Target, a helix-hairpin-helix DNA-binding motif class 1 domain-containing protein from an Acidobacteriota bacterium: MDNLSIARLFANIGDLLELKGENTFKIRAYRAAADIIGHASEPFAELNTEELLAIPGIGKAIAEKIREIAETGRLTFHQKLLGEFPTTILDLLHLQGVGPKTVALLYQGLGLGSIDELEIAATEGRLSSLPGLGPKKEQLILTAVARHRQGEGRPLRRTAT

Starting design, a 94-residue minibinder: SEEERLLREVDALEAEMRRRAREALREFARRRRERGDDEEEIEDDVRLAREQGESQFEILYEYLRRGERGRFRRRYDLVARNLEDGLRDLEESP

Folding the sequences together gives this model.
Amino acid sequence: MDNLSIARLFANIGDLLELKGENTFKIRAYRAAADIIGHASEPFAELNTEELLAIPGIGKAIAEKIREIAETGRLTFHQKLLGEFPTTILDLLHLQGVGPKTVALLYQGLGLGSIDELEIAATEGRLSSLPGLGPKKEQLILTAVARHRQGEGRPLRRTAT
Amino acid sequence: SEEERLLREVDALEAEMRRRAREALREFARRRRERGDDEEEIEDDVRLAREQGESQFEILYEYLRRGERGRFRRRYDLVARNLEDGLRDLEESP
Repeated sequence: MDNLSIARLFANIGDLLELKGENTFKIRAYRAAADIIGHASEPFAELNTEELLAIPGIGKAIAEKIREIAETGRLTFHQKLLGEFPTTILDLLHLQGVGPKTVALLYQGLGLGSIDELEIAATEGRLSSLPGLGPKKEQLILTAVARHRQGEGRPLRRTAT
Repeated sequence: SEEERLLREVDALEAEMRRRAREALREFARRRRERGDDEEEIEDDVRLAREQGESQFEILYEYLRRGERGRFRRRYDLVARNLEDGLRDLEESP
């Protein structure tokens, strides 16, 4: 697995931990690791534990996870964490202007696990029923969905209403 | 010298953050044990937090050793903010 793939995996962990409301130190540890790995020229999957620990910012906890990824092609911690969410939840995290705290509110408050569901709920004005989400934020979310669909080349969902 | 001043600044930050982190992590672990959380998971979380903080200071010391003052200043501000945010969240976490 190349450095970019490893970095994306750690960044995904950081985002999912934020969705759960985990402690900031955990979230930042994985995001910092993603940044270090993503900017490195050395193939991290080929480094042994001693070599990994010599890299500033890489501690034992992160190095052990890098070794598991290199040896097995996956990370048990990440797989368990993904299993707590629908696979489409990550599409919501990619919307500009919609952070993991907002995604957590949408998912746990209204059961919205996909962009399609989010668009329908926002068009129907259901998001503003959630604490901290007013009509202004609801409109910003609709704009973010529209921008995402245009950038992806996907047609916007056609509504019956 | 300016290097000596910056080293004292990093040493002071590290000492304060180590003290606060020890207190916060001890209380964090205590609360989790009282609610019956898995001891191995508690230990792993405490280890991750300690090593993350230590790694941040290792980076700062390395920039000072190399004389990379621009990188040091940018990293210092980031480290200070991240550690403060992490301590606050740790203290407020159930």

The site has two neighbouring patches: a mostly helical stretch from target Asn23 to Tyr30, and a loop at target Pro56 that leads into a helix bearing Lys60, Ala61 and Glu64. The binder's second helix spans both, while its third lies along the first patch. All structures and outcomes here are computed predictions, and none is measured in an experiment. Mutations are always in the binder, and each design is compared with the working design, the best so far.

Problem: What happens when Leu48 changes to Tyr in the second helix and Asp89 to His in the third?

Solution: Predicted affinity decreases sharply. Leu48 rests against target Lys26, Ala29 and Tyr30, and Asp89 hydrogen-bonds to the backbone of target Thr24. The mutant cannot be placed reliably, so crowding by tyrosine and loss of that bond are only possible explanations.

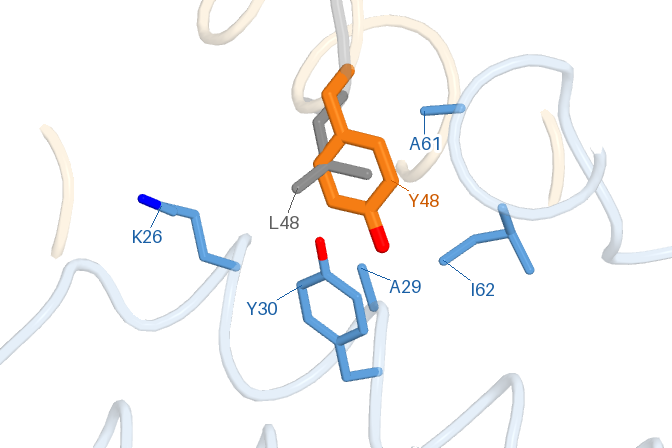
Leu48 to Tyr, laid onto the earlier pose, with the old side chain gray, the new one orange and target Lys26, Ala29, Tyr30, Ala61 and Ile62 blue. Each close-up shows one of several predicted models, with close polar atoms joined by dashes; the text follows the consensus of the predictions, so the two can differ.

Problem: How does Gln52 to His, in the second helix, fare?

Solution: It scores far above the start and becomes the working design. Both side chains lie against target Ala29, but binder Ser55 now gains a hydrogen bond to the backbone of target Gly57. The flat, less flexible ring may seat the helix better.

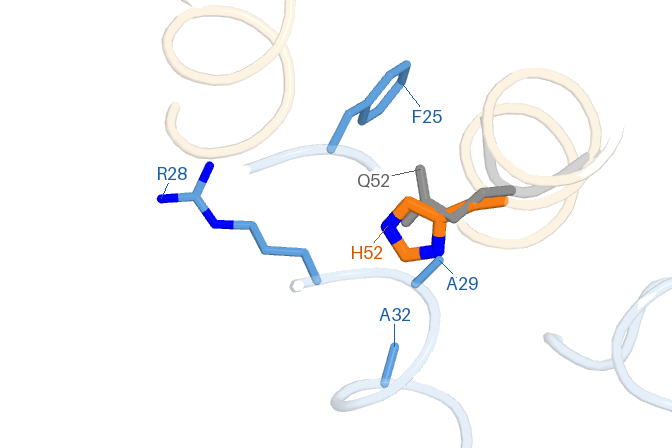
Gln52 to His, with target Phe25, Arg28, Ala29 and Ala32.

Problem: What about Ala49 to Val in the second helix with Leu83 to Asn in the third?

Solution: The modelled interaction gets much weaker. Both original residues touch target Phe25, and the mutant has no dependable pose. A branched valine may crowd the ring, while polar asparagine would cover it poorly.

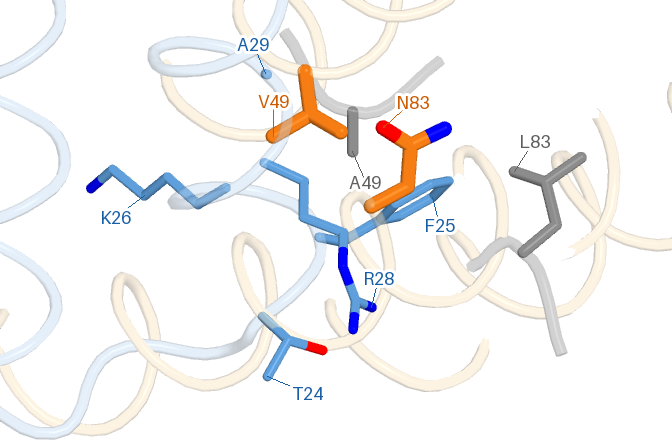
Ala49 to Val and Leu83 to Asn, laid onto the earlier pose around target Phe25.

Problem: And if Leu83 to Asn comes with Glu34 to Ala, in the first helix?

Solution: This scores below the working design. Position 34 has no lasting target contact in either form. Asn83 gives up leucine's contact with target Phe25, and binder Ser55 loses its bond to target Gly57. Reduced hydrophobic cover is the likelier cause, though neither mutation is tested alone.

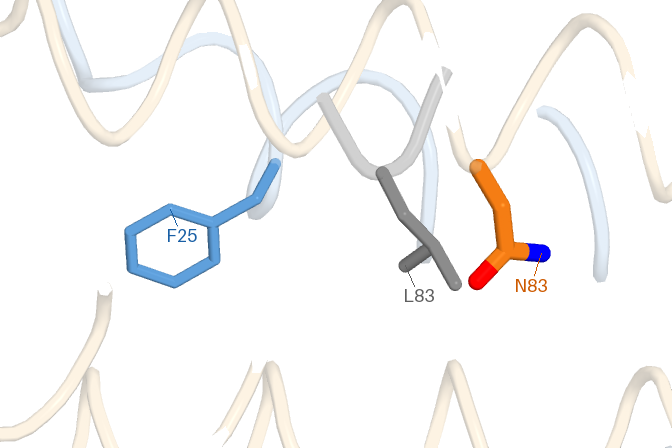
Leu83 to Asn, with target Phe25.

Problem: What follows from Gly53 to Ile in the second helix and Arg75 to Lys in the third?

Solution: Predicted affinity increases, and both mutations join the working design. Ile53 reaches target Phe25, where glycine offers no side chain, while position 75 makes no regular contact before or after. Added nonpolar contact with the ring plausibly explains the pair's gain.

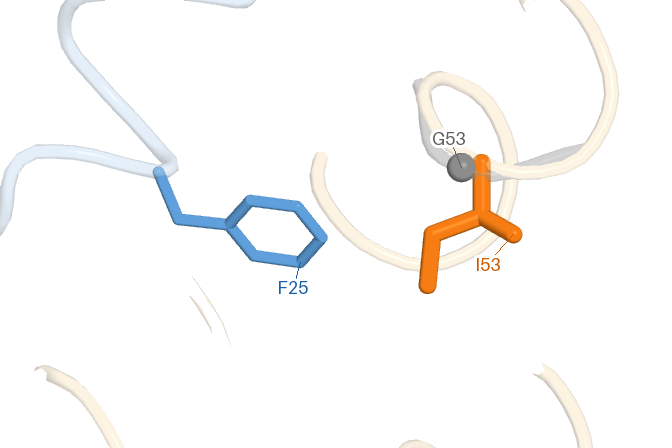
Gly53 to Ile, with target Phe25.

Problem: How does the second helix take Asp45 to Pro and Glu51 to Pro?

Solution: The pair is predicted to be very harmful. Asp45's salt bridge to target Lys26 disappears, as do Glu51's hydrogen bonds to the backbone of target Lys60 and Ala61. Pro51 sits against target Gly57 and Gly59, and binder Ser55 and Ile59 lose their hold on that loop. Proline, lacking an amide hydrogen, may also distort the helix.

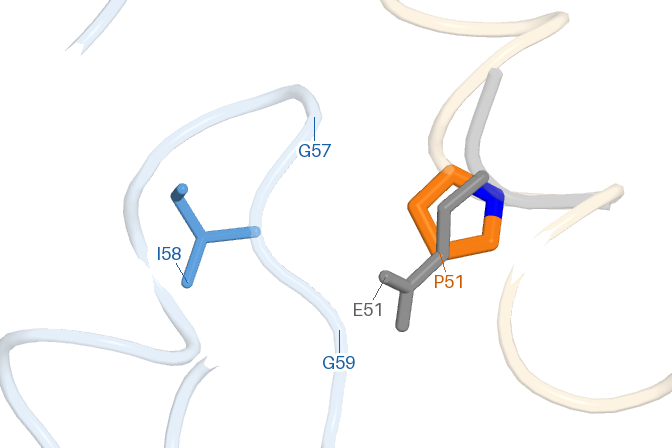
Glu51 to Pro, with the old binder laid onto the new pose beside target Gly57, Ile58 and Gly59.

Problem: What does Leu48 to Gln do by itself?

Solution: Predicted affinity decreases greatly. Glutamine still touches target Ala29 and hydrogen-bonds to Tyr30, but loses leucine's packing against Tyr30 and Ile62. Binder Arg47 also loses its salt bridge to target Glu64, and binder Asp89 its bond to target Thr24. This spot appears to favor nonpolar fit over an extra hydrogen bond.

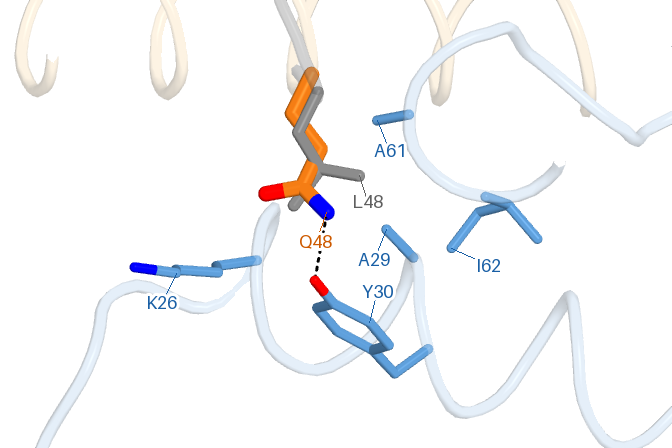
Leu48 to Gln, with target Ala29, Tyr30 and Ile62.

Problem: Where does Glu51 to Met, with Asn82 to Lys in the third helix, leave the design?

Solution: It scores far below the working design. No trustworthy pose emerges, but methionine cannot reproduce Glu51's bonds to the target backbone. Asn82 hydrogen-bonds to target Arg28, so lysine there could bring like charges together.

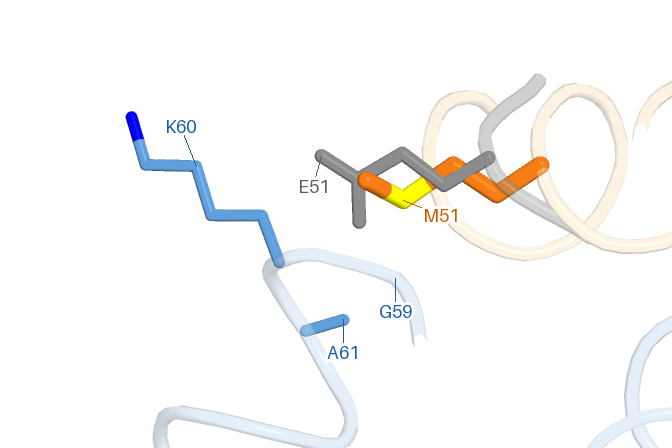
Glu51 to Met, with target Gly59, Lys60 and Ala61.

Problem: What comes of Ser55 to Met and Gln56 to Arg, neighbours in the second helix?

Solution: The modelled interaction gets far weaker. Met55 keeps serine's contact with target Gly57 and adds Ala32, which Gln56 grazes and Arg56 does not. Binder Ile59 and Glu62 come away from target Pro56, suggesting that the added bulk holds the helix off the loop.

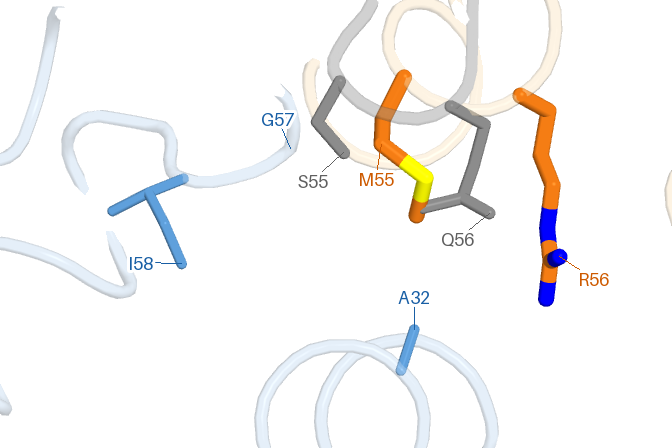
Ser55 to Met and Gln56 to Arg, with target Ala32, Gly57 and Ile58.

Problem: What is the effect of Phe28 to Arg, in the first helix, with Glu51 to Arg?

Solution: A large decrease in predicted affinity follows. Binder position 28 only brushes the target either way. Arg51 lacks the bonds to target Lys60 and Ala61, and binder His52, Ser55 and Ile59 lose contacts. Binder Asp44 gains a salt bridge to target Lys65 but nears the like-charged Glu64. Charge reversal at 51 is a likely contributor.

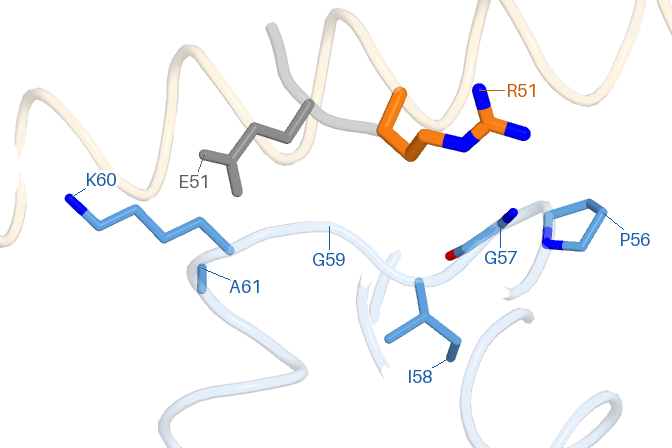
Glu51 to Arg, with target Pro56 through Ala61.

Problem: How do Gly86 to Met and Asp89 to Gly, both in the third helix, compare?

Solution: Together they are predicted to be harmful. Met86 presses against target Phe25, which glycine only skims, and binder Asp45 also reaches the ring, but binder His52, Ile53 and Leu83 lose it. Gly89 drops the bond to target Thr24. Methionine may be displacing existing packing.

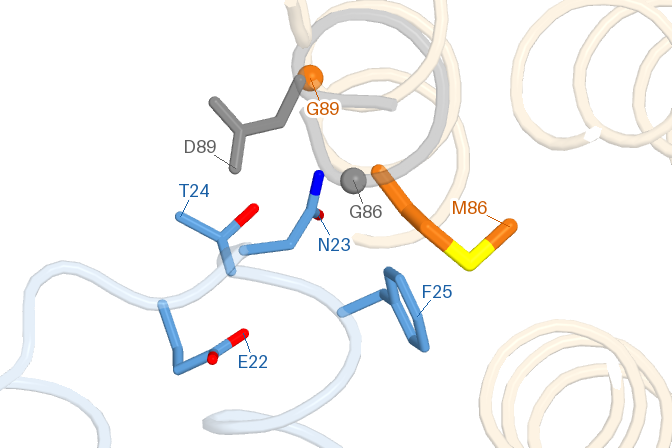
Gly86 to Met and Asp89 to Gly, with target Asn23, Thr24 and Phe25.

Problem: What happens with Glu51 to Phe alone?

Solution: The design scores far below the working one. The ring lies along target Gly57, Ile58 and Gly59, without glutamate's bonds to Lys60 and Ala61. The binder shifts, and its Arg47 parts from target Glu64. Backbone amides at the start of a helix suit a negative carboxylate, which probably explains why packing is no substitute.

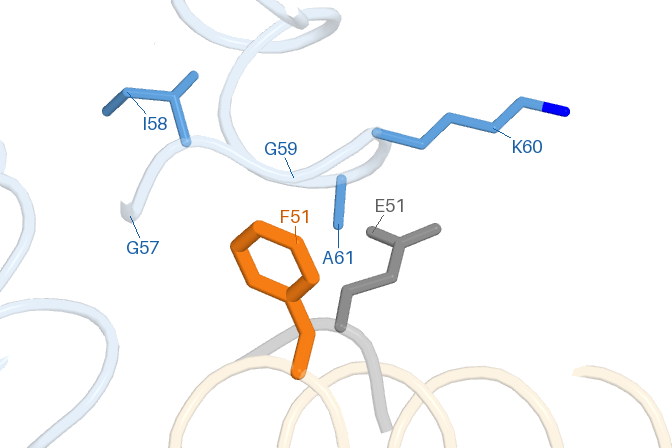
Glu51 to Phe, with target Gly57 through Ala61.

Problem: What if the mutations are Glu51 to Thr and Ile53 to Thr?

Solution: Predicted affinity decreases steeply. Thr51 touches target Gly57 and Gly59 but makes neither backbone bond, probably being too short as well as uncharged. Thr53 keeps only a trace of isoleucine's contact with target Phe25, and binder Arg47, Ser55 and Ile59 also lose contacts.

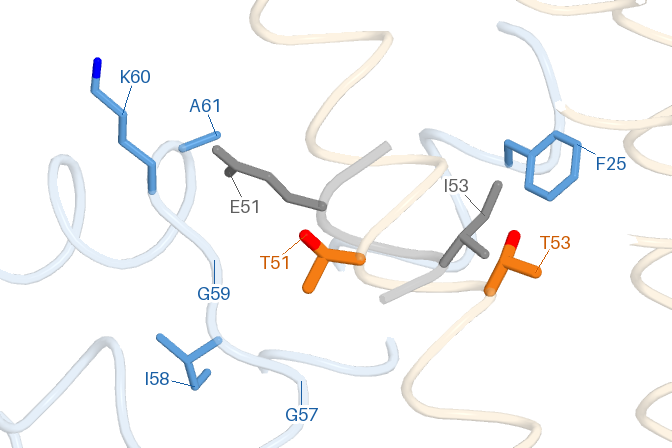
Glu51 to Thr and Ile53 to Thr, with target Phe25 and Gly57 through Ala61.

Problem: How does Glu51 to Ile fare alongside Asp89 to Glu?

Solution: The modelled interaction gets much weaker. Isoleucine's side chain cannot hydrogen-bond, and the longer acid at 89 might fit target Asn23 and Thr24 differently. With no reliable pose, contacts cannot confirm either explanation.

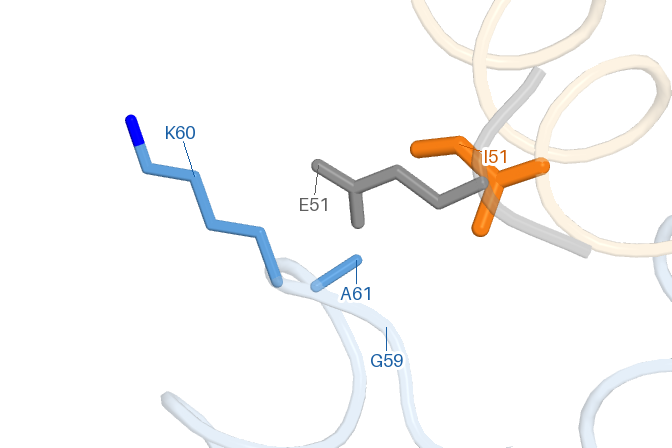
Glu51 to Ile, with target Gly59, Lys60 and Ala61.

Problem: What results from His52 to Gly, with Asp85 to Ser in the third helix?

Solution: This combination is predicted to be strongly harmful. Glycine loses histidine's packing against target Phe25 and Ala29, and Ser85 replaces a salt bridge to target Arg28 with a hydrogen bond. Binder Glu51 also stops packing against target Lys60. Either mutation could be responsible.

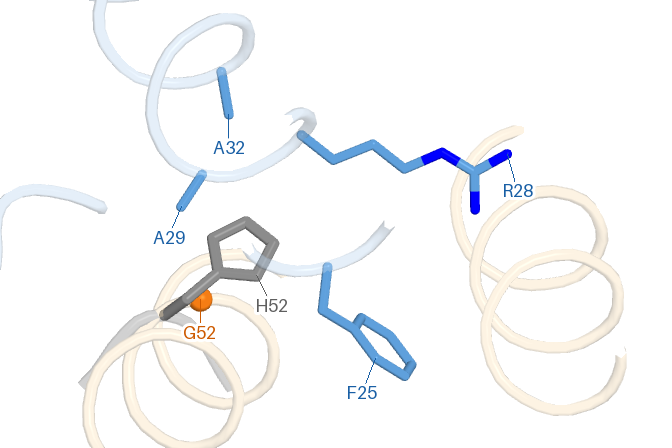
His52 to Gly, with target Phe25, Arg28, Ala29 and Ala32.

Problem: What do Ser55 to Gly and Asp89 to Ser do together?

Solution: Predicted affinity increases, and both are kept. Gly55 meets target Gly57 more lightly than serine does. Ser89 preserves the contact with target Asn23 and the backbone bond to Thr24, and adds packing against Thr24. Binder Leu90 gains target Asn23, while binder Ala49 leaves target Phe25. Smaller residues may let the helices settle, but their separate contributions are unknown.

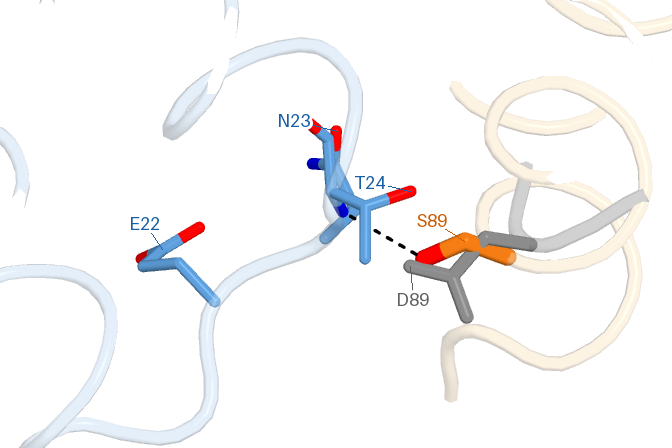
Asp89 to Ser, with target Glu22, Asn23 and Thr24.

The best design overall carries Gln52 to His, Gly53 to Ile, Ser55 to Gly, Arg75 to Lys and Asp89 to Ser. It scores far above the start, with a confidently predicted interface.

Final sequence: SEEERLLREVDALEAEMRRRAREALREFARRRRERGDDEEEIEDDVRLAREHIEGQFEILYEYLRRGERGRFRRKYDLVARNLEDGLRSLEESP

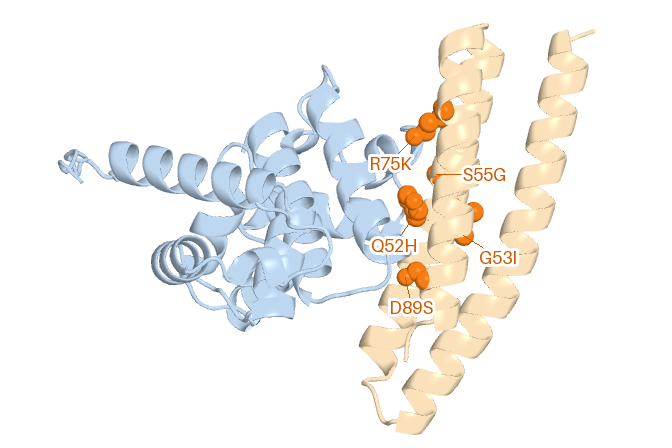
The whole final complex, with the target pale blue, the binder pale orange and side chains that differ from the start as orange spheres.

For this target, the predictions favor a binder with glutamate at 51, bonded to the backbone of target Lys60 and Ala61, and leucine at 48 against target Ala29, Tyr30 and Ile62. They favor surrounding target Phe25 with binder His52 and the nonpolar Ile53, Leu83, Leu87 and Leu90. Around this core, binder Asp45, Arg47 and Asp85 pair with the opposite charges of target Lys26, Glu64 and Arg28, respectively, while binder Glu58, Ile59 and Glu62 cover target Pro56. A small residue at 55 and a short hydrogen-bonding one at 89 do well together.

The predictions argue against replacing Glu51 or making position 48 polar. Less certainly, since the evidence comes from paired mutations, they also disfavor proline in the second helix, extra bulk at 55 or 86, and a polar residue at 83.